Reading the interface of a minibinder against a DUF6151 family protein

The starting design is a helical minibinder of 76 residues, set against a DUF6151 family protein from Oligoflexus, or possibly one domain of it.

Target sequence: MQDVISLQCQCGALRGQLTGLARSRAQRIVCLCDDCQAFAHYLGRAQDILDANAGTDVYPVYPAQIMLTQGVEHLRCLRLTAKGMLRWYAGCCRTPIGNCMAQPRMPYVGMIHCIMNHAQDGTTHEAALGPVHSRVQGKFGIGPLPPGTYEKAPLSLILITIRFLTIGWIKGRHQPSPFFDEKTGRPRVEPYILTPDERENLRKFCGPA

Starting binder: VDEILRLFIAALYIFIKEFIDDTDDDDEDFKEMLEELKEIYELAESADNDEVEKLLKKFFKKYSDEIQYIIKNFLF

Computed backbone of the complex, before any changes:
Amino acid sequence: MQDVISLQCQCGALRGQLTGLARSRAQRIVCLCDDCQAFAHYLGRAQDILDANAGTDVYPVYPAQIMLTQGVEHLRCLRLTAKGMLRWYAGCCRTPIGNCMAQPRMPYVGMIHCIMNHAQDGTTHEAALGPVHSRVQGKFGIGPLPPGTYEKAPLSLILITIRFLTIGWIKGRHQPSPFFDEKTGRPRVEPYILTPDERENLRKFCGPA
Amino acid sequence: VDEILRLFIAALYIFIKEFIDDTDDDDEDFKEMLEELKEIYELAESADNDEVEKLLKKFFKKYSDEIQYIIKNFLF
Repeated sequence: MQDVISLQCQCGALRGQLTGLARSRAQRIVCLCDDCQAFAHYLGRAQDILDANAGTDVYPVYPAQIMLTQGVEHLRCLRLTAKGMLRWYAGCCRTPIGNCMAQPRMPYVGMIHCIMNHAQDGTTHEAALGPVHSRVQGKFGIGPLPPGTYEKAPLSLILITIRFLTIGWIKGRHQPSPFFDEKTGRPRVEPYILTPDERENLRKFCGPA
Repeated sequence: VDEILRLFIAALYIFIKEFIDDTDDDDEDFKEMLEELKEIYELAESADNDEVEKLLKKFFKKYSDEIQYIIKNFLF
């Protein structure tokens, strides 16, 4: 397991790193849900983001493990609905970064594979993070799904996630965060919230693509 | 019951409560969920690990739909 992963958007303007990964193990997940698919289509990058089954490769980290070192002025935030997750991306080239709840005390960011620059680190995604633990939300997947794909989150993933959150809360790993202003608790970039029509228009791409 | 198991129950309570606060959801099912977890946490002080684990398995089965909704919409 690699301890540090270089972060870089596609055009190179936004950069950073993930740190401490060897000491805080998480589980690599492929999420097939309609919201992850909609985000990929909103960015116009579905071909780069989504796998053959329209899944997004996600790795959970604590906010404290994320350091954005260059190009933070390109940081943008989307909400698919007024009550949805904050979905972060680099506005310069529409590279997705990760997703989190609008609650700044929640120590969980689902990092999206596209922001990870494994080539700079001399490795691969599989070598750096290990195998996919589970494929979940299979109801929304496209095409023939791999064996073992779950329709919902399996209990093992739920338990591992609760353990991850527990450790993060004890150790205060929700801070520092590149996504929230520590004084106000608000997102450091005002989210753009899709209108209902914009959200609905994305659904037509989340069928048989 | 051991301290790790009690901490797990407390963390689960906080997770669900943060979700409810984030959504302004007044759904009585989520409030019942929180109250039942609080009861399990309190019973854990005097009960052994096996009793508490059985209660937690029953809790996860009873509130399966609510947990899956939270996971689907607010984690990933």

All structures and binding effects here come from computation, not measurement.

The binder's first helix lays Leu7, Phe8, Ala11, Ile14 and Phe15 along a largely hydrophobic target helix running through Ile162, Thr166 and Trp169. On its third helix, Lys72 forms salt bridges with target Asp34 and Asp35, while the terminal Phe76 rests against target Ile29 and Cys31. Each round alters the current lead and is compared with it. Substituted residues always belong to the binder, and the partners they touch belong to the target.

1. This round puts methionine in place of Leu7 and Leu12, aspartate in place of Ala11, and histidine in place of Phe74. Originally, Leu7 touches target Thr166 and Ile170, Leu12 grazes Ile162, Ala11 meets Thr166, and Phe74 meets Met101. The variant underperforms in silico. Asp11 gains a salt bridge to target Arg163 and Met12 settles against Ile162, but positions 7 and 74 loosen and binder Phe8 leaves Ile162. The new charge pair probably cannot repay the lost hydrophobic contact.

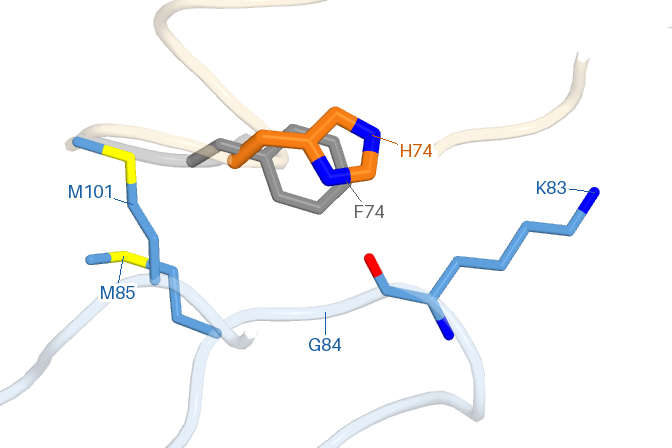
Histidine in place of Phe74 near target Lys83, Met85 and Met101, with the old side chain gray, the new one orange and target residues blue. The close-ups each come from a single predicted structure, whose polar contacts are dashed; a bond that most other predictions lack is treated as absent in the text.

2. Next come valine in place of Phe15 and tryptophan in place of both Asn73 and Phe74. Phe15 covers target Met106, Ile162 and Leu165, Asn73 skims Asp35 and Met85, and Phe74 touches Met101. Predicted binding is reduced. Val15 gives up Ile162, Trp73 reaches Lys83, Gly84 and Met101, and Trp74 spans Met101, Ile162 and Leu165. The bulky rings may shift the binder, since its Leu7, Ile71 and Lys72 each lose a partner.

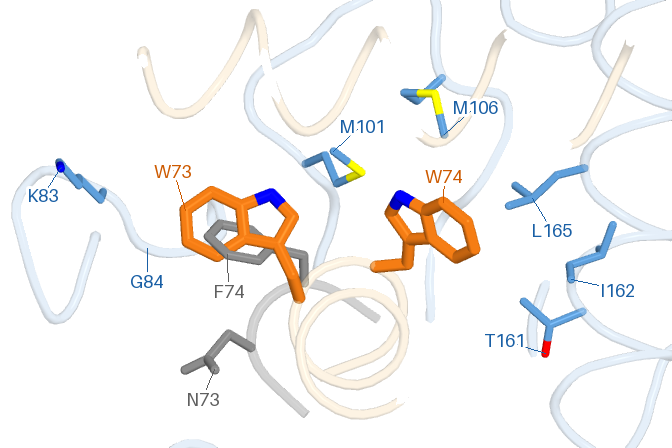
Tryptophan in place of Asn73 and Phe74, with target Lys83, Gly84, Met101, Ile162 and Leu165.

3. The substitutions are leucine in place of Phe15, alanine in place of Asp22, and isoleucine in place of Leu75. The old residues meet target Met106, Ile162 and Leu165; Met101 and Gln103; and Tyr108, respectively. The result is a large predicted gain, and this becomes the current lead. Leu15 retains Leu165, Ala22 and Ile75 keep their predecessors' partners, and binder Phe76 adds Tyr108. Removing a carboxylate beside Met101 may spare the cost of burying a charge, though no substitution is tested alone.

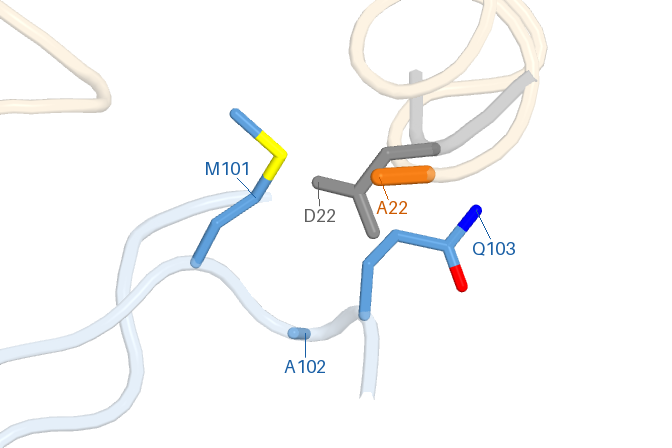
Alanine in place of Asp22, with target Met101, Ala102 and Gln103.

4. Here the binder takes lysine in place of Ile14, tryptophan in place of Gln68, and glutamate in place of Phe76. Ile14 touches target Trp169, Gln68 lies against Lys152 and hydrogen-bonds to the Ala153 backbone, and Phe76 nestles among Ile29, Cys31, Tyr108 and Leu157. The modelled interface deteriorates sharply. Lys14 keeps Trp169, but Trp68 loses the hydrogen bond, and Glu76 leaves the hydrophobic pocket to sit near Asp35. An emptied pocket and charge repulsion are plausible causes.

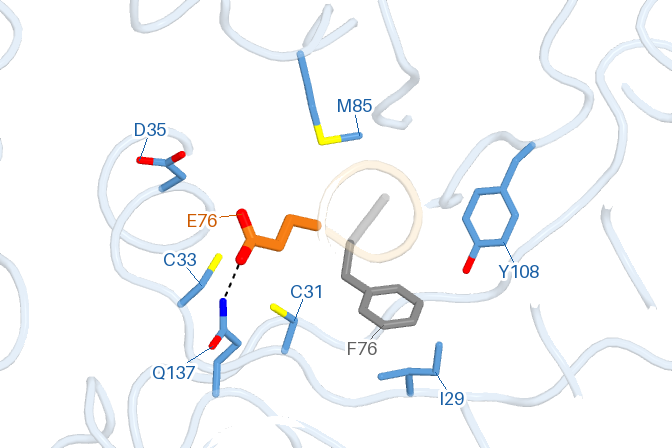
Glutamate in place of Phe76, with target Ile29, Cys31, Cys33, Asp35 and Tyr108.

5. This variant has asparagine in place of Asp21, methionine in place of Gln68 and Ile71, and alanine in place of Lys72. Asp21 brushes target Gln103, Gln68 bonds to Ala153, Ile71 touches Ile158, and Lys72 pairs with Asp34 while lying along Cys33, Gln137 and Phe140. A large predicted loss follows. Asn21 drifts free and Met71 adds Thr161, while the hydrogen bond at 68 and the salt bridge at 72 disappear. Losing those polar anchors together probably hurts.

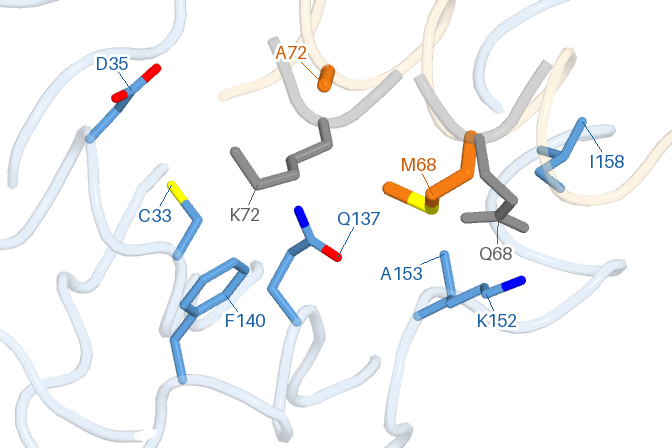
Methionine in place of Gln68 and alanine in place of Lys72, with target Gln137, Phe140, Lys152 and Ala153.

6. Now the binder receives leucine in place of Ile14 and tyrosine in place of Glu18 and Phe74. Ile14 touches target Trp169 and Phe74 touches Gly84, while Glu18 contacts Met106, hydrogen-bonds to Gln103 and pairs with Arg105. The variant outperforms the current lead in silico and replaces it. Leu14 keeps Trp169, Tyr18 spreads across Gln103, Arg105, Met106 and Trp169, and Tyr74 adds a hydrogen bond to the Lys83 backbone. Broad aromatic contact may outweigh an exposed salt bridge, although the credit cannot be divided.

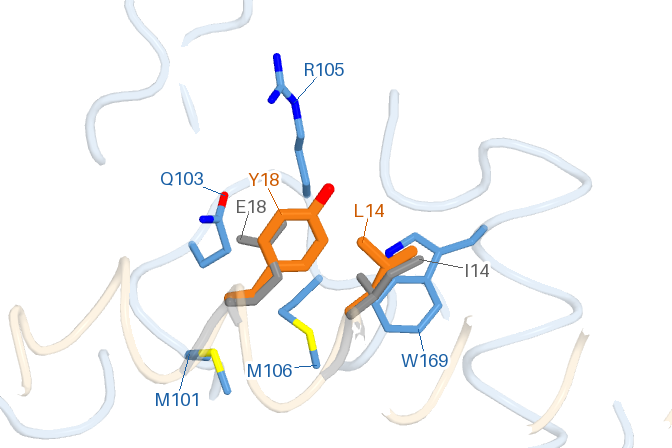
Tyrosine in place of Glu18 and leucine in place of Ile14, with target Gln103, Arg105, Met106 and Trp169.

7. The round brings valine in place of Ala11, leucine in place of Asn73, and tyrosine in place of Phe76. Ala11 faces target Thr166 and Trp169, Asn73 skims Asp35 and Met85, and Phe76 occupies its pocket. Predicted binding is greatly reduced. Val11 loses Trp169, and Leu73 makes only glancing contacts. Tyr76 hydrogen-bonds to Thr161 but leaves Cys31 and Tyr108. Its hydroxyl may pull the ring askew, and branched valine may crowd the target helix.

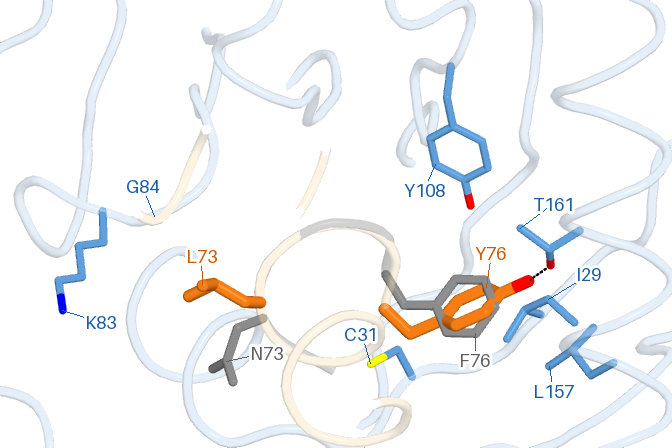
Tyrosine in place of Phe76 and leucine in place of Asn73, with target Ile29, Lys83, Tyr108, Leu157 and Thr161.

8. The substitutions are tyrosine in place of Leu12, threonine in place of Leu15, histidine in place of Thr23, and valine in place of Ile67. Leu12 and Thr23 graze target Ile162 and Lys83 respectively, Leu15 touches Met106 and Leu165, and Ile67 touches Ile158. The design badly underperforms in silico. Tyr12 leans on Ile162 and His23 bonds to the Lys83 backbone, but Val67 nearly loses Ile158. Thr15 keeps its partners, yet its hydroxyl probably suits those oily neighbours poorly.

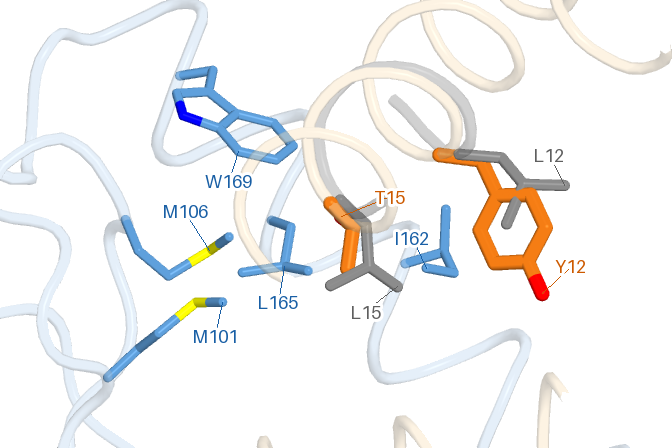
Threonine in place of Leu15 and tyrosine in place of Leu12, with target Met106, Ile162 and Leu165.

9. This round tries glycine in place of Ala11, serine in place of Asp27, lysine in place of Glu45, and leucine in place of Tyr74. Ala11 meets target Thr166 and Trp169, Tyr74 meets Lys83 and Gly84, and the others lie off the interface. Predicted binding is essentially unchanged, so the current lead stays. Gly11 makes only light contact, Leu74 turns toward Met101, Met106 and Tyr108, and binder Lys72 loses Asp34, Gln137 and Phe140. New hydrophobic contacts may offset the losses.

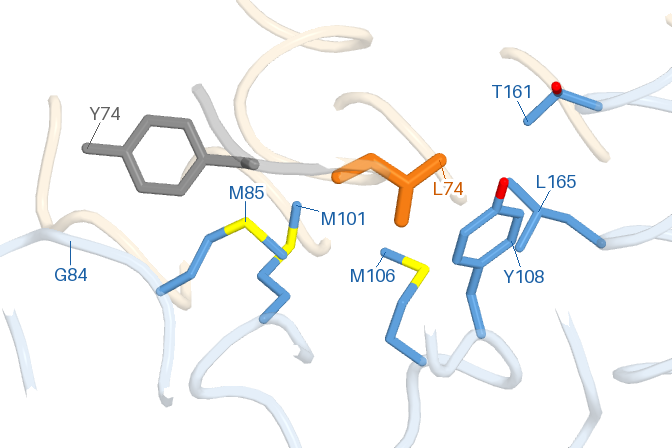
Leucine in place of Tyr74, with target Gly84, Met101, Met106 and Tyr108.

10. The binder takes tryptophan in place of Phe8, methionine in place of Ala22, and tyrosine in place of Ile75. The originals touch target Leu159 and Ile162; Met101; and Tyr108, respectively. The modelled interface deteriorates markedly. All keep their partners, with Met22 adding Ala102 and Tyr75 adding Thr161, but binder Phe76 loses Tyr108. Every new side chain is larger, so crowding is a reasonable guess.

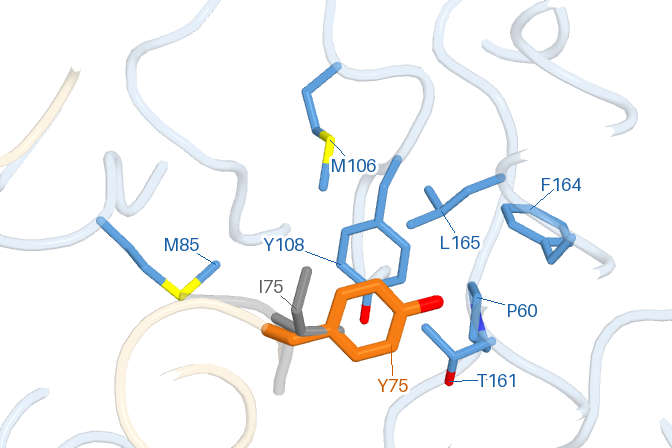
Tyrosine in place of Ile75, with target Met106, Tyr108, Thr161 and Leu165.

11. Next are lysine in place of Ala11, leucine in place of Ile71, and isoleucine in place of Phe76. Ala11 meets target Thr166 and Trp169, Ile71 brushes Ala153 and Ile158, and Phe76 sits in its pocket. The predicted loss is large. Lys11 and Ile76 retain their neighbours and Leu71 closes on Ile158, while binder Phe8, Ala22 and Phe60 each lose a partner. Lysine may wedge the helices apart, or isoleucine may underfill the pocket.

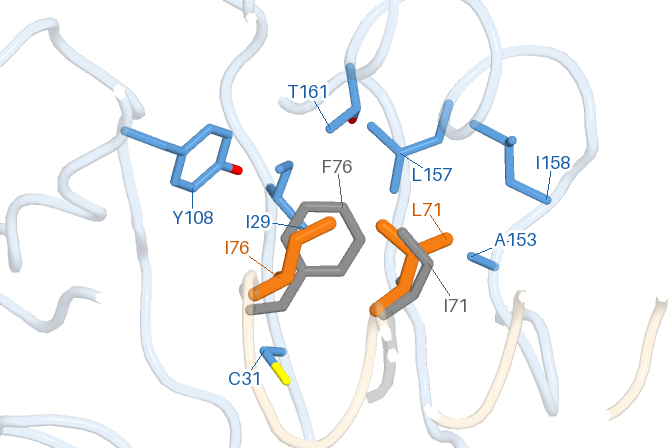
Isoleucine in place of Phe76 and leucine in place of Ile71, with target Ile29, Tyr108, Leu157 and Ile158.

12. This variant carries histidine in place of Phe8 and Ile67, methionine in place of Leu14, and asparagine in place of Phe76. Phe8 touches target Leu159 and Ile162, Ile67 touches Ile158, Leu14 touches Trp169, and Phe76 fills the pocket beside Ile29. Predicted binding is severely reduced. The binder cannot be placed reliably, so no new contacts can be read. Making several hydrophobic anchors polar at once is the likely cause.

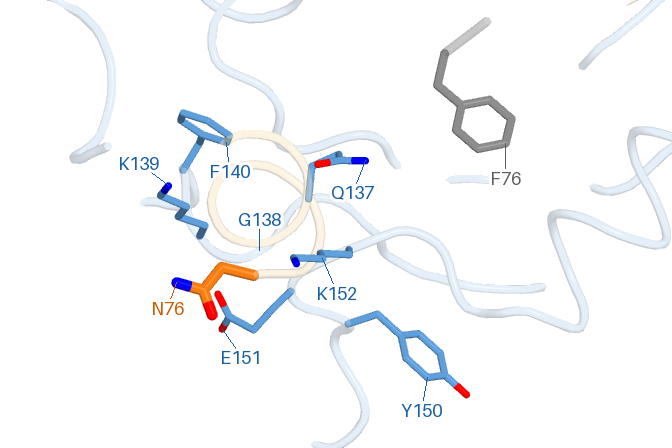
Asparagine in place of Phe76, overlaid on the earlier design's pose, with target Gln137, Phe140 and Lys152.

13. The round puts glycine in place of Ala11 and Asp24, lysine in place of Glu28, and phenylalanine in place of Ile71. Ala11 faces target Thr166 and Trp169, Ile71 skims Ala153 and Ile158, and the acidic residues have no lasting partners. The modelled interface improves, giving a new current lead. Phe71 lies against Ile158 and Thr161, Gly11 touches only lightly, and binder Leu12 and Phe60 gain Ile162 and Leu159 respectively. The ring may fill a gap while glycine lets the helices approach, but neither effect is isolated.

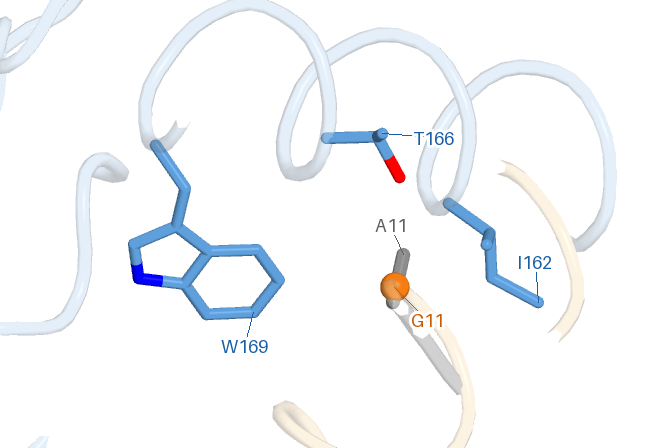
Glycine in place of Ala11, with target Ile162, Thr166 and Trp169.

14. Here come histidine in place of Tyr18, tyrosine in place of Thr23, isoleucine in place of Phe60, and serine in place of Phe71. Tyr18 spans target Gln103, Arg105, Met106 and Trp169, Thr23 grazes Lys83, Phe60 covers Leu155 and Leu159, and Phe71 covers Ile158 and Thr161. The outcome is a predicted loss. His18 keeps its neighbours and bonds to Gln103, and Tyr23 bonds to Lys83 and Ala102, but Ile60 and Ser71 scarcely reach the target. Again, added polar contacts seem not to repay lost hydrophobic ones.

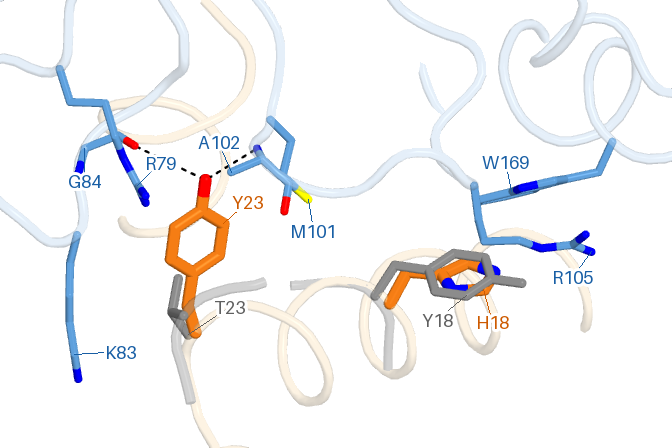
Histidine in place of Tyr18 and tyrosine in place of Thr23, with target Lys83, Ala102, Arg105 and Trp169.

15. The substitutions are alanine in place of Ile4 and Leu37, and glycine in place of Ala10, none of which holds a target contact. Predicted binding stays about level, and the current lead is kept. The new residues also remain clear of the target, which probably explains the tolerance, although binder Leu15 loses Met106.

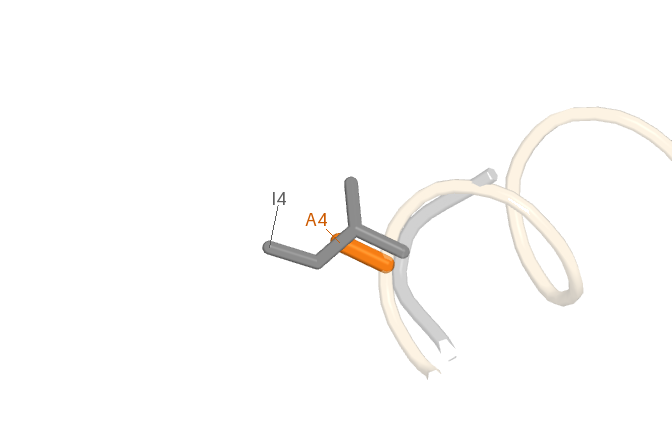
Alanine in place of Ile4, with no target residue close enough to draw.

16. This round uses tyrosine in place of Phe19, aspartate in place of Glu36, and alanine in place of Leu55. Only Phe19 reaches the target, brushing Met101. The variant matches the current lead in silico and is not adopted. Tyr19 makes the same faint contact, suggesting that these positions contribute little directly.

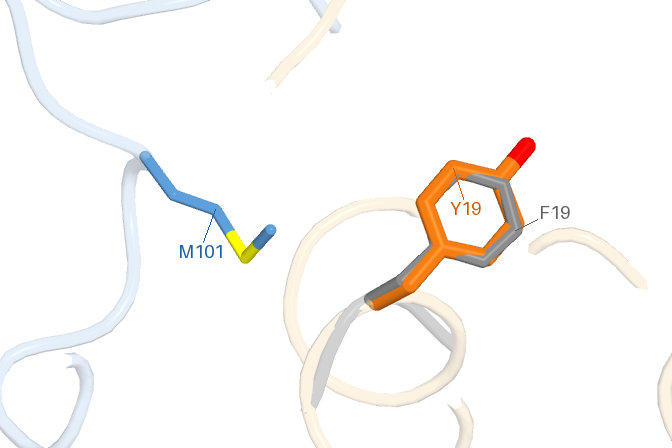
Tyrosine in place of Phe19, with target Met101.

17. The binder receives methionine in place of Ala47 and Phe71, and histidine in place of Tyr74. Ala47 lies off the interface, Phe71 touches target Ile158 and Thr161, and Tyr74 touches Gly84 and bonds to Lys83. There is no clear predicted change, and the current lead stands. Met71 keeps both partners, while His74 holds only Gly84. Methionine apparently can stand in for the ring, and the Lys83 hydrogen bond looks dispensable.

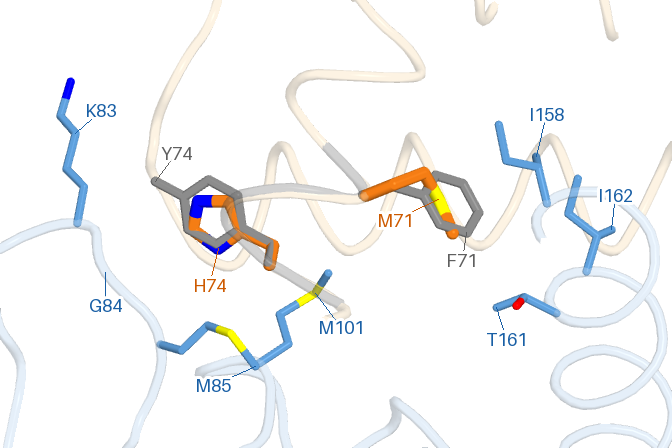
Histidine in place of Tyr74 and methionine in place of Phe71, with target Lys83, Gly84, Ile158 and Thr161.

The best design overall comes from round 13 and combines the substitutions of rounds 3, 6 and 13. Its interface is confidently modelled, and its predicted binding is far better than that of the start.

Final binder: VDEILRLFIAGLYLLIKYFIDATGDDDKDFKEMLEELKEIYELAESADNDEVEKLLKKFFKKYSDEIQYIFKNYIF

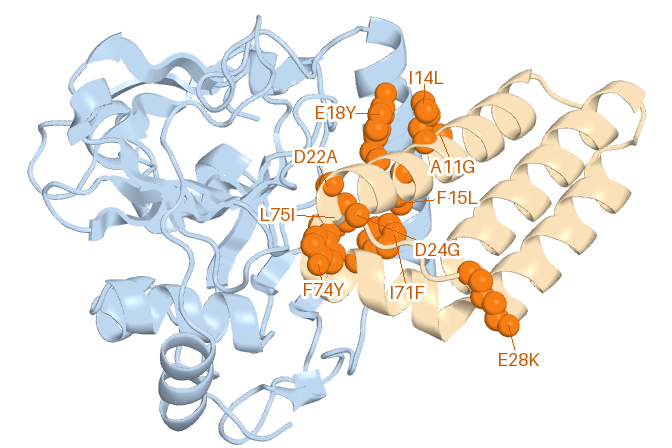
The final complex, with the target pale blue, the binder pale orange, and side chains that differ from the start as orange spheres.

The predictions favor continuous hydrophobic cover of the target from Leu155 to Ile170, supplied by binder Leu7, Phe8, Leu12, Leu14, Leu15, Phe60, Ile67 and phenylalanine or methionine at 71. They favor small residues at binder positions 11 and 22, tyrosine at 18 across target Arg105 and Trp169, and isoleucine at 75 against target Tyr108. Binder Phe76 appears to suit the pocket formed by target Ile29, Tyr108 and Leu157: every variant replacing it suffers a large predicted loss, though always alongside other substitutions.

At the polar edge, the predictions favor keeping binder Gln68 for the target's Ala153 backbone and binder Lys72 for its Asp34, while position 74 accepts several side chains. They disfavor polar residues at the hydrophobic anchors, negative charge near target Asp35, extra bulk at snug positions, and trading hydrophobic contact for new hydrogen bonds or salt bridges.